# Computed Nanobody Designs Against a Hemerythrin-Like Domain-Containing Protein

The target was a hemerythrin-like domain-containing protein from Agaricomycetes, and the binder was a nanobody; residues are numbered sequentially along each chain.

Target sequence: MSRIVSTIRSLAQRPYFSNLFSSSRATKRPQSPTNSITTMSTSAMEERRWNRLSEHMNQFHEHFKREFNELYDLADGSFNKRGMNLRLYLRKADDLCRFLTNHHTIEERHVFPLLGKRMPEFRANKEHIKSHQGIHDGLDKLTALLEKWKADPKEYSPEDMRACLDSWREVLFIHLDAEVRDLGGENLKKYWTLKEVERFPF

Starting nanobody sequence: QVKLEESGGGLVQAGGSLRLSCAASGRTELIYPMGWFRQTPGKERELVAAIDFLLGLIHYADSVKGRFTISRDNAKSTVYLQMNSLKPEDTAVYYCAAKLLLSPNAYWGPGTQVTVSS

In silico complex, binder last:
Amino acid sequence: MSRIVSTIRSLAQRPYFSNLFSSSRATKRPQSPTNSITTMSTSAMEERRWNRLSEHMNQFHEHFKREFNELYDLADGSFNKRGMNLRLYLRKADDLCRFLTNHHTIEERHVFPLLGKRMPEFRANKEHIKSHQGIHDGLDKLTALLEKWKADPKEYSPEDMRACLDSWREVLFIHLDAEVRDLGGENLKKYWTLKEVERFPF
Amino acid sequence: QVKLEESGGGLVQAGGSLRLSCAASGRTELIYPMGWFRQTPGKERELVAAIDFLLGLIHYADSVKGRFTISRDNAKSTVYLQMNSLKPEDTAVYYCAAKLLLSPNAYWGPGTQVTVSS
């Protein structure tokens, strides 16, 4: 029997928290670089260091995509089959709005200005900021619908929910992928040294 | 770039309550989760409670569910751990931890002792 708990756990809550705050491994030591079977080459290890930002950002972005798609898929009332009533479904949607807005606000305030010192694609008048504006517009539309339905649940419309999500899905998904690509090591190497990347405050 | 300072520890009788605070300073807008860990001598640090501001998730260890509550004051960059119905088994050094957006580094406070006498 698939339990609702197991479905919620697919959101990676337990492994996510247990690994978040890992410190240095006191009892584990790095393997020798000369161990040919388990040893990554120096260039492969360096490539992972170059891609740390993009891989980490992608974890957040894939979470937002999954949440967005789940809201779309469940909009027809099938959230009831997942053990949610409408109120919980609307709260899930409100959570996406709040956290995605916060994520983009943090990027605009703290991430993009640092990267934009050298990287044109992250400067204020460029593609990523403009995409954020389109996404904010989509979030505003969704938020207005959620406020309406929280005040009067009988007005809930699966068709209006899906139409709203469809209206900004492509702007969101293209942006989330483009940002991860622009944070990739191949692009970072054009502008930064590895030491500089590893010392970013974010 | 982030500094954490715990407070609120001390000695309390079993069944009592304590409220731990963790004040963050520095680049606090980049902190996306904060949590509380505890450690007894000779054992590994264990996660007690955590809150993720970016994904909106809260987690409690099974041993503290229903007794402990984690909360946040965004205006002061402070996270709290309200500890009720304390047991001698809750005796430990409690550490606050935070992680920055995209950073591999976790930041830790110096810890605060909680001692629950029977």

All structures were modelled, and every effect on binding was judged by computer from the predicted interface; nothing was measured in a laboratory.

## 1. G56D

The first design carried one mutation, G56D, in CDR2 of the nanobody. The starting design, which served as the first baseline, had no reliably predicted placement on the target, so no contact could be assigned to G56.

The mutation was predicted to be deleterious, and the starting design remained the baseline. D56 had no dependable placement either. Aspartate adds a negative charge and a side chain where glycine has neither, but without trustworthy contacts the cause of the lower rank stays open.

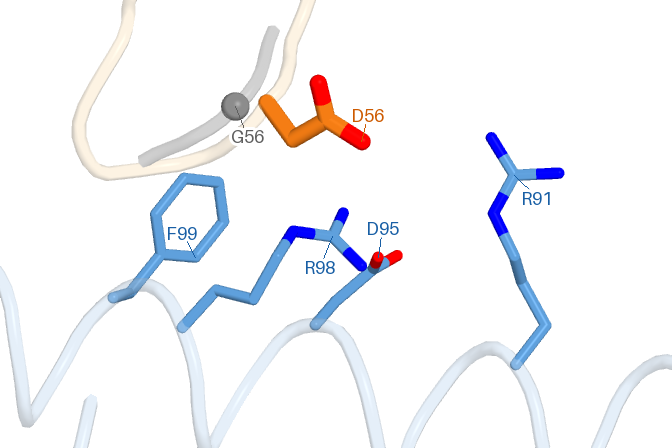
Close-up of G56D, with the old side chain in gray, the new one in orange and the target's residues, including R91, D95, R98 and F99, in blue. In every panel, a dashed line is a polar contact in that particular model; a bond that most other predictions lack is treated as absent in the text.

## 2. Y32E, K99L and L102V

This design combined Y32E in CDR1 with K99L and L102V in CDR3. The baseline was still the starting design, and none of the three original residues had a contact that could be relied on.

The design ranked lower than the baseline and was not carried forward. The new residues also lacked a settled position against the target. Y32E replaces an aromatic ring with a negative charge, K99L removes a positive charge, and L102V shortens a greasy side chain. Any of these might have contributed, and the design cannot separate them.

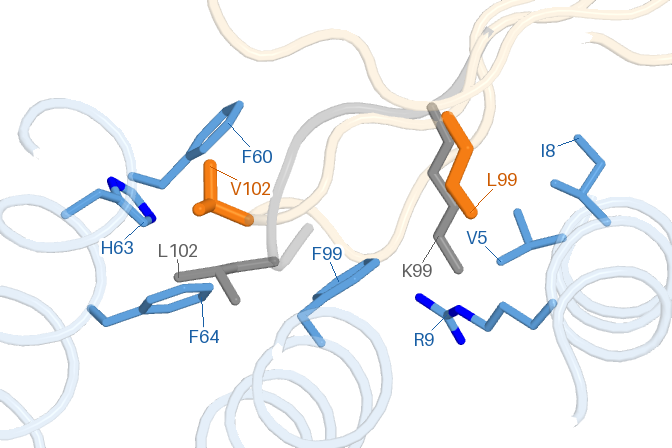
Close-up of K99L and L102V, with the old binder laid onto the new pose, near target residues I8, F60, H63, F64 and F99.

## 3. Y32F and D52S

Here Y32F in CDR1 was paired with D52S in CDR2. Neither Y32 nor D52 had an interpretable contact in the baseline.

The predicted effect was negative, so the baseline did not change. F32 and S52 were no better defined. Y32F removes only a hydroxyl group, while D52S removes a charge and shortens the side chain; the model gave no firm contact that would explain the loss or assign it to either mutation.

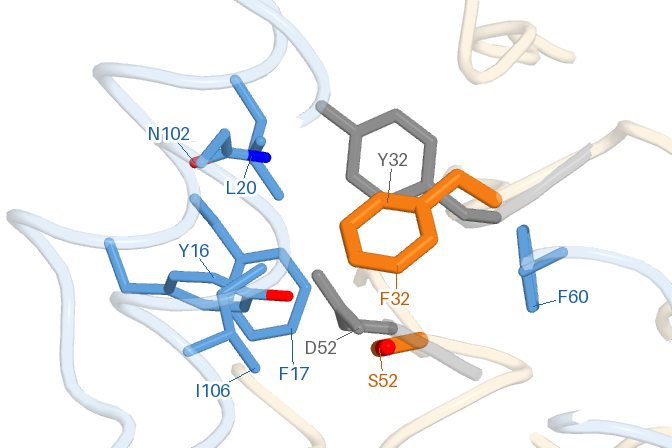
Close-up of Y32F and D52S, with the old binder laid onto the new pose, near target residues Y16, F17, F60, N102 and I106.

## 4. G35Y, L57F and A106D

Three mutations were made together: G35Y in CDR1, L57F in CDR2 and A106D in CDR3. The baseline offered no dependable contacts for G35, L57 or A106.

Compared with the baseline, this design ranked lower and was set aside. Its interface remained unresolved at all three positions. The mutations introduced two bulky aromatic rings and one negative charge. Added bulk or charge may have been poorly tolerated, but that is only an inference, and no single mutation can be blamed.

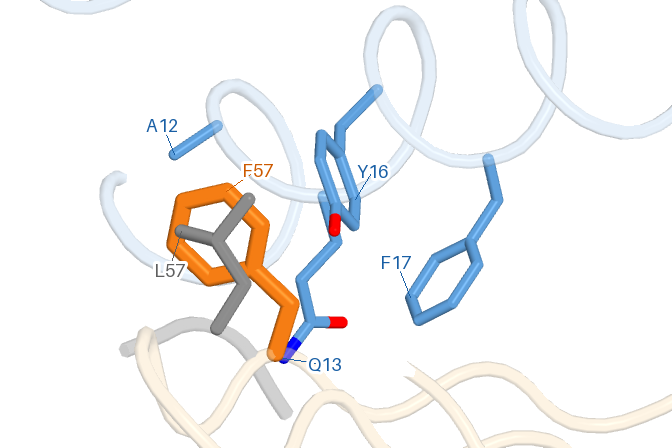
Close-up of L57F near target residues A12, Q13, Y16 and F17.

## 5. L55Y

L55Y was tested alone, in CDR2. As before, the baseline gave no trustworthy contact for the original leucine.

The mutation was predicted to be harmful, and L55 was kept. Y55 had no firm placement. Tyrosine is larger than leucine and carries a polar hydroxyl group, either of which could suit this position less well, though the contacts cannot confirm it.

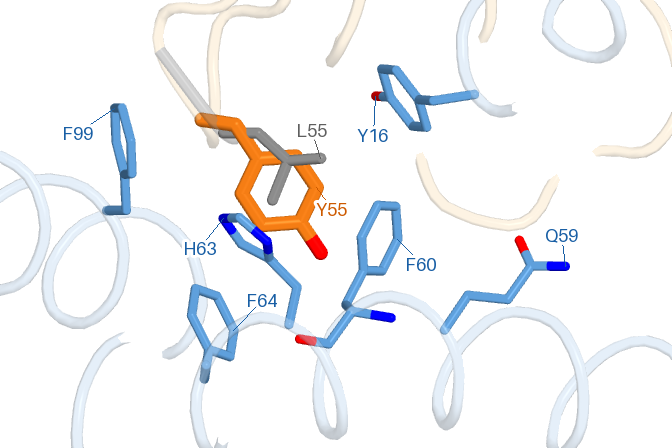
Close-up of L55Y near target residues Y16, F60, H63, F64 and F99.

## 6. D52T and G56Y

This design changed two CDR2 residues, with D52T and G56Y. Neither D52 nor G56 had a well-defined partner on the target in the baseline.

The design ranked lower, leaving the starting design as the baseline. T52 and Y56 were equally unresolved. One mutation removed a negative charge and the other put a large aromatic ring in place of a glycine. Their separate effects are unknown, and no contact accounts for the result.

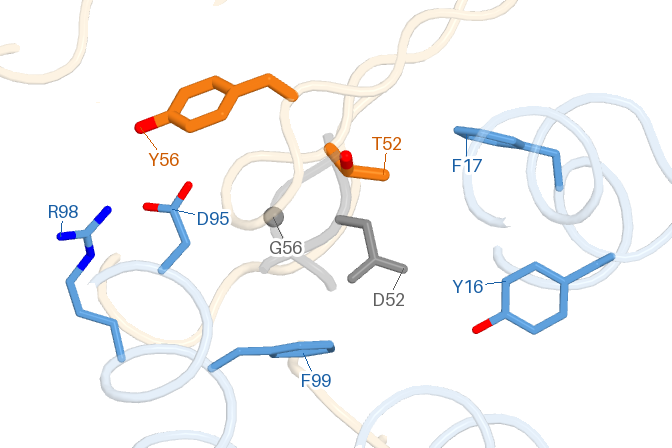
Close-up of D52T and G56Y near target residues Y16, F17, D95, R98 and F99.

## 7. L30Y and F53Y

L30Y in CDR1 was combined with F53Y in CDR2. The baseline assigned no reliable contact to L30 or F53.

Together the mutations were predicted to be neutral, and the baseline was retained. Y30 and Y53 also lacked a settled placement. Both changes keep or add an aromatic ring and introduce a hydroxyl group. The pair seems to have been tolerated, although opposing effects could have cancelled out.

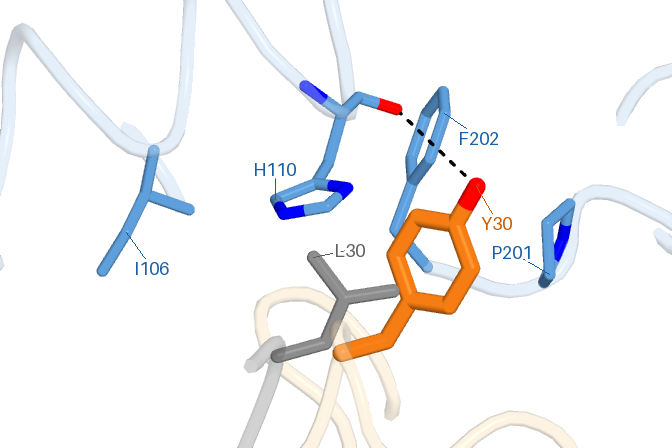
Close-up of L30Y near target residues I106, H110, P201 and F202.

## 8. L57R, L100N and L101I

The mutations here were L57R in CDR2 and L100N and L101I in CDR3. None of the three leucines had a dependable contact in the baseline.

The predicted effect was negative, and all three leucines were kept. The replacements had no clear position on the target. Two of the mutations put a charged or polar side chain in place of a greasy one, which may have weakened burial against the target; L101I changes only the shape of the side chain. The design does not show which mattered.

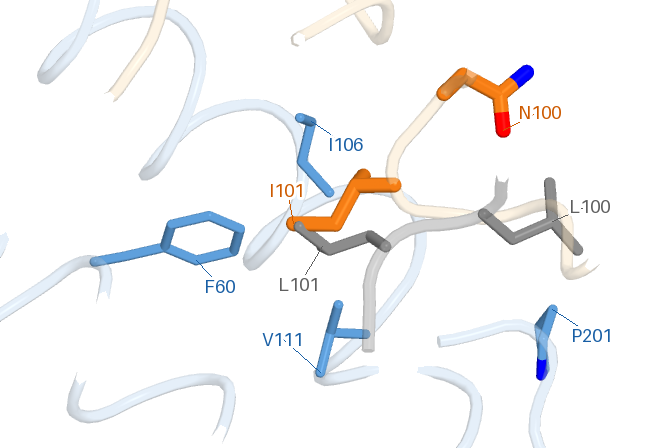
Close-up of L100N and L101I near target residues F60, I106, V111 and P201.

## 9. S103G

This design carried S103G alone, in CDR3. S103 had no reliably placed contact in the baseline.

The mutation was predicted to be beneficial. S103G was carried forward, and the design became the new baseline. G103 now formed a backbone-to-backbone hydrogen bond with the target's F202. Glycine is the smallest residue and has no side chain, which may have let this part of the loop settle near the target.

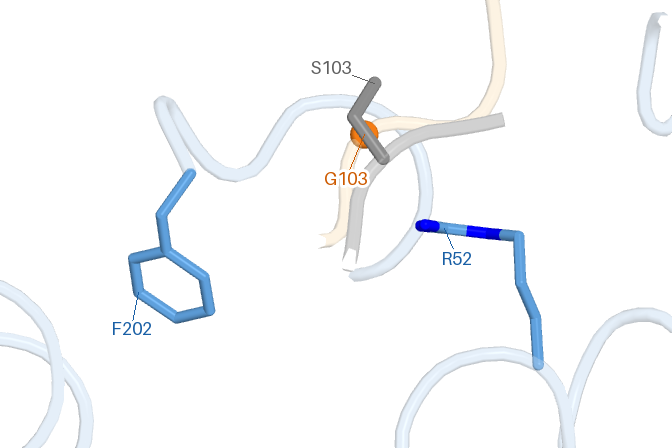
Close-up of S103G near target residues R52 and F202.

## 10. G35T, F53L and L55I

Made on the S103G baseline, this design combined G35T in CDR1 with F53L and L55I in CDR2. With an interface now resolved, G35 lay at the edge of contact with the target's F21, and F53 did the same with F99. L55 was more deeply engaged, resting against Y16, F60, H63 and F64.

The design ranked lower than the baseline, so none of the mutations was kept. The new residues no longer had dependable contacts. Isoleucine is as greasy as leucine but branches differently, so a poorer fit at position 55 is possible; the other two mutations could equally be responsible.

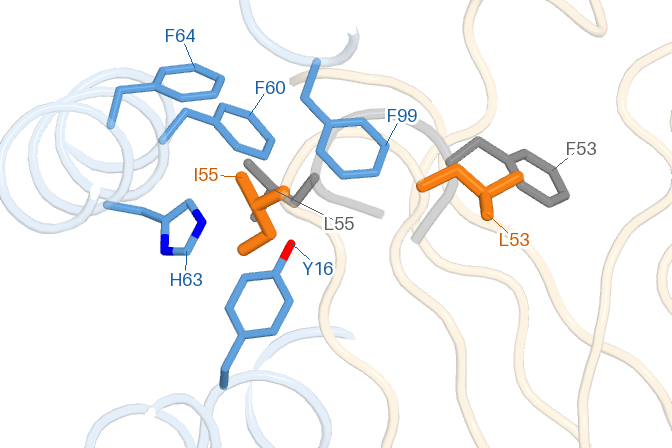
Close-up of F53L and L55I near target residues Y16, F60, H63, F64 and F99.

## 11. Y32Q and L101F

Y32Q in CDR1 was paired with L101F in CDR3. In the baseline, Y32 lay against the target's I106, and L101 against F60.

The pair was predicted to be helpful. Both mutations were carried forward alongside G103, giving a new baseline. Q32 formed hydrogen bonds to the target's Y16 and H56 and touched F60. F101 reached M57, F60, H103, I106 and V111. Elsewhere, L102 gained contact with V111 but lost a backbone hydrogen bond with F202, and K99 lost contact with L20. The broad, greasy ring of phenylalanine probably helped by covering more of the target, but the gain belongs to the pair.

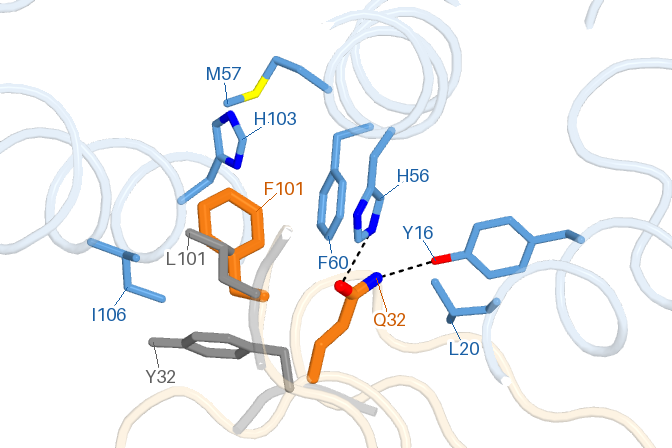
Close-up of Y32Q and L101F near target residues Y16, H56, M57, F60, H103 and I106.

## 12. F101H and G103S

Two CDR3 residues were changed, with F101H and G103S. In the baseline, F101 covered the target's M57, F60, H103, I106 and V111, while G103 came only lightly against R52 and F202.

This design ranked far lower, and F101 and G103 stayed in the baseline. H101 kept contact with F60 and I106 only. S103 made a backbone-to-backbone hydrogen bond with F202, and the binder's E29 gained a salt bridge with the target's R109, yet these did not offset the loss. Q32 also lost its hydrogen bond to H56, and L54 its contact with I106. Histidine is more polar than phenylalanine, which may suit this greasy surface less well, though G103S could have contributed.

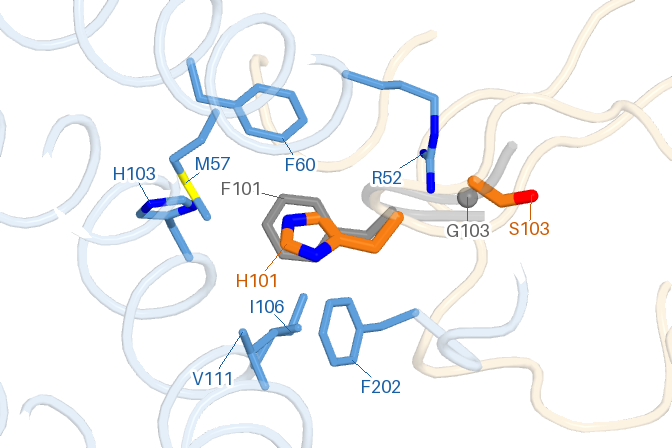
Close-up of F101H and G103S near target residues R52, M57, F60, H103, I106, V111 and F202.

## 13. R27Y and D52N

R27Y in CDR1 was tested with D52N in CDR2. In the baseline, R27 touched the target's P201 and hydrogen-bonded to its backbone. D52 hydrogen-bonded to Y16 and lay against Y16 and F17.

The combined effect was predicted to be neutral, and the baseline stood. Y27 kept contact with P201 but lost the hydrogen bond. N52 kept its hydrogen bond and contact with Y16 but left F17. Asparagine is close to aspartate in size and is still polar, which may explain why Y16 remained a partner. Other contacts were both gained and lost, including a new salt bridge from E29 to R109 and the loss of both Q32 hydrogen bonds.

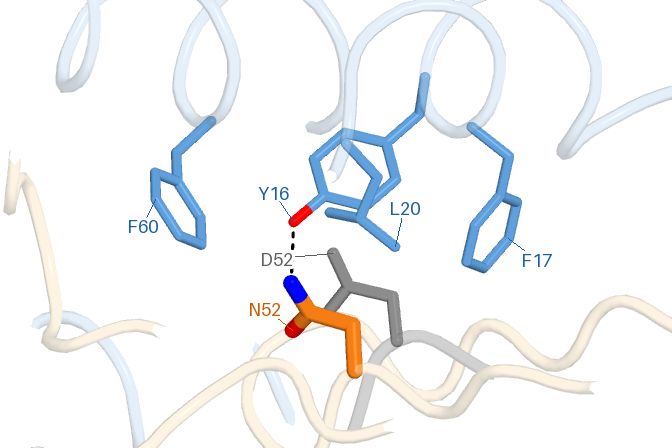
Close-up of D52N near target residues Y16, F17, L20 and F60.

## 14. L57T

L57T was made alone in CDR2. In the baseline, L57 was nestled against the target's Y16, F17 and H63.

The mutation was predicted to be deleterious, and L57 was retained. T57 only grazed F17 and H63 and lost Y16. Threonine is shorter and more polar than leucine, so it probably filled this greasy patch less well. New contacts from K99 to L20 and from F101 to E107 did not rescue the design.

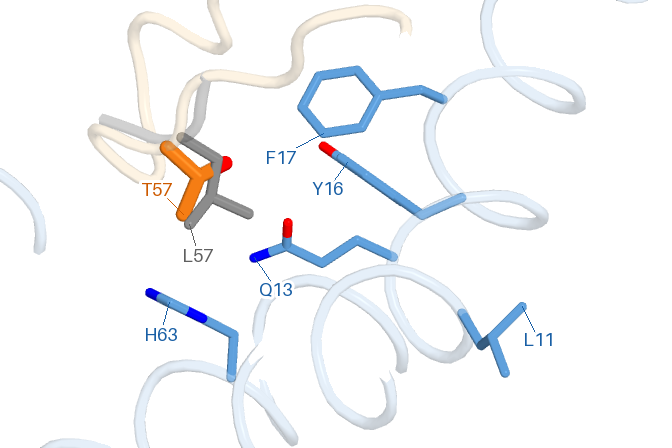
Close-up of L57T near target residues L11, Q13, Y16, F17 and H63.

## 15. G103N

This design returned to CDR3 with the single mutation G103N. The baseline's G103 made only light contact with the target's R52 and F202.

G103N ranked lower, and glycine stayed in place. N103 did rest more fully against F202, so direct contact at this position does not explain the result. Losses appeared elsewhere: R27's hydrogen bond to the backbone of P201, Q32's to H56, and L102's contact with V111. The bulkier, polar side chain may have disturbed the neighboring fit.

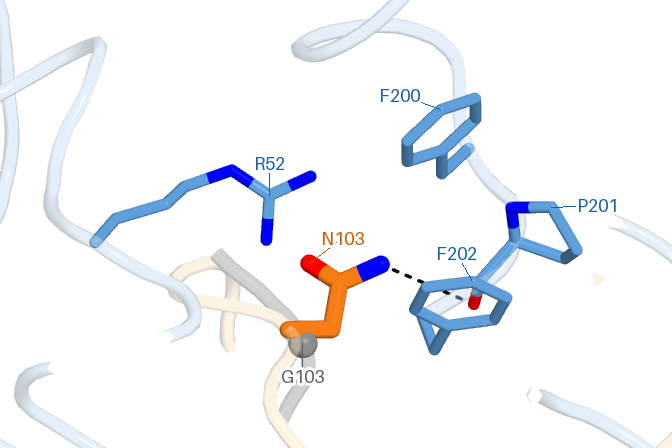
Close-up of G103N near target residues R52, F200, P201 and F202.

## 16. Q32N, M34V and N105Y

Q32N and M34V in CDR1 were combined with N105Y in CDR3. In the baseline, Q32 hydrogen-bonded to the target's Y16 and H56 and touched F60, M34 skimmed F21, and N105 hydrogen-bonded to S24.

The predicted effect was positive. All three mutations were carried forward into a new baseline that also held G103 and F101. The binder shifted on the target. Y105 hydrogen-bonded to the backbone of F21 and lay against F21, S22 and S23, whereas N32 only brushed F60 and V34 had no lasting contact. The large aromatic side chain of Y105 offers a likely reason for the gain, but the three mutations were not separated.

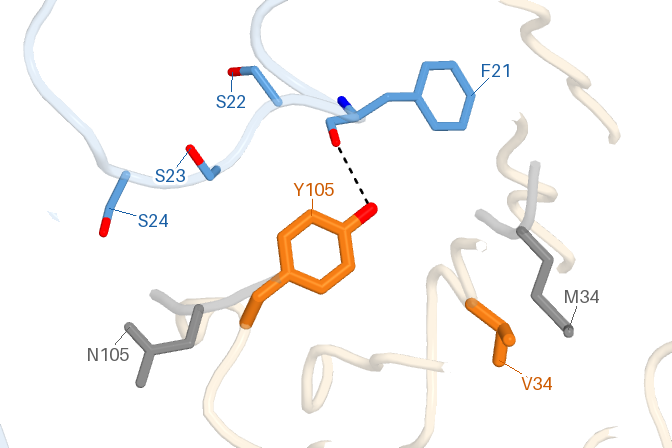
Close-up of M34V and N105Y near target residues F21, S22, S23 and S24.

## 17. N32H, L54A and F101Y

The last design combined N32H in CDR1, L54A in CDR2 and F101Y in CDR3. In the baseline, N32 grazed the target's F60, and L54 sat against F60 and I106. F101 spanned M57, F60, H103, I106, E107, V111 and F202.

The design ranked far lower, and none of its mutations was kept. H32 had no lasting contact, and A54 only skimmed N102. Y101 gained a hydrogen bond to H103 but kept contact with only F60, H103 and I106. The backbone hydrogen bond from L102 to H56 was also lost. Alanine's small side chain probably left less greasy contact at position 54, but the size of the drop cannot be assigned to one mutation.

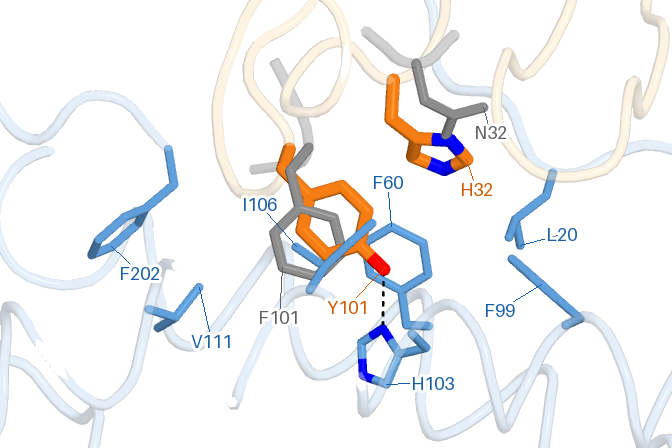
Close-up of N32H and F101Y near target residues F60, F99, H103, I106, V111 and F202.

## Final design

The best design overall was the one from section 16, carrying Y32N, M34V, L101F, S103G and N105Y relative to the start. It ranked far higher than the starting design, and its predicted interface was confident.

Final nanobody sequence: QVKLEESGGGLVQAGGSLRLSCAASGRTELINPVGWFRQTPGKERELVAAIDFLLGLIHYADSVKGRFTISRDNAKSTVYLQMNSLKPEDTAVYYCAAKLFLGPYAYWGPGTQVTVSS

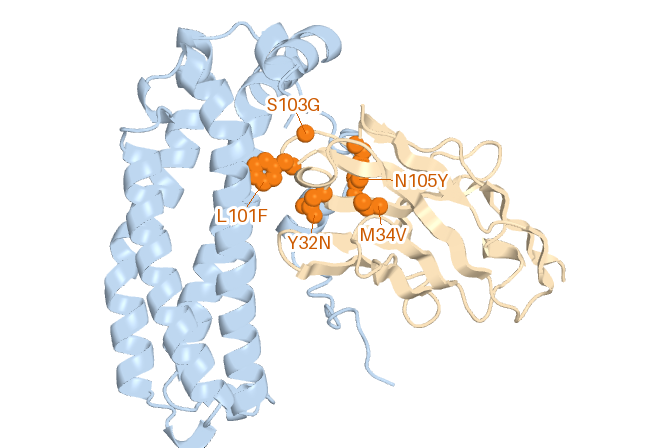
The whole final complex, with the target in pale blue, the binder in pale orange and the side chains that differ from the start shown as orange spheres.

## What this target favors in a binder

The predictions favor a mostly greasy interface centered on CDR2 and CDR3. In CDR2, L54, L55 and L57 together met the target's L11, F17, L20, F21, F60, H63, F64 and I106. Leucine is the best-supported choice at 57: threonine alone ranked lower, as did designs containing phenylalanine or arginine there. At 55, tyrosine alone ranked lower, and isoleucine did so in company. Alanine at 54 was tried only within a far weaker design.

In CDR3, position 101 appears to want a broad, nonpolar aromatic residue. Phenylalanine covered the most target surface, while designs with histidine or tyrosine ranked far lower, though always with other mutations present. Position 103 favors glycine: it ranked above serine at the start and above asparagine later, even though asparagine made more direct contact. Tyrosine at 105 looks useful against F21, S22 and S23, with the caution that it arrived with two other changes.

Polar contacts support this core. In the final model, E29 paired with the target's R109, and K99 hydrogen-bonded to the backbone of L20 and S22. Position 32 is less clear, since glutamine and then asparagine came in with improved designs, but never alone. At 52, asparagine appeared tolerable alongside R27Y, whereas designs with serine or threonine ranked lower.

The predictions advise against a negative charge at 56, where aspartate alone ranked lower, and against shortening or adding polarity to the leucine at 57. They also suggest that a new local contact is not enough if it disturbs the surrounding fit. Whether any of these designs truly binds remains to be tested.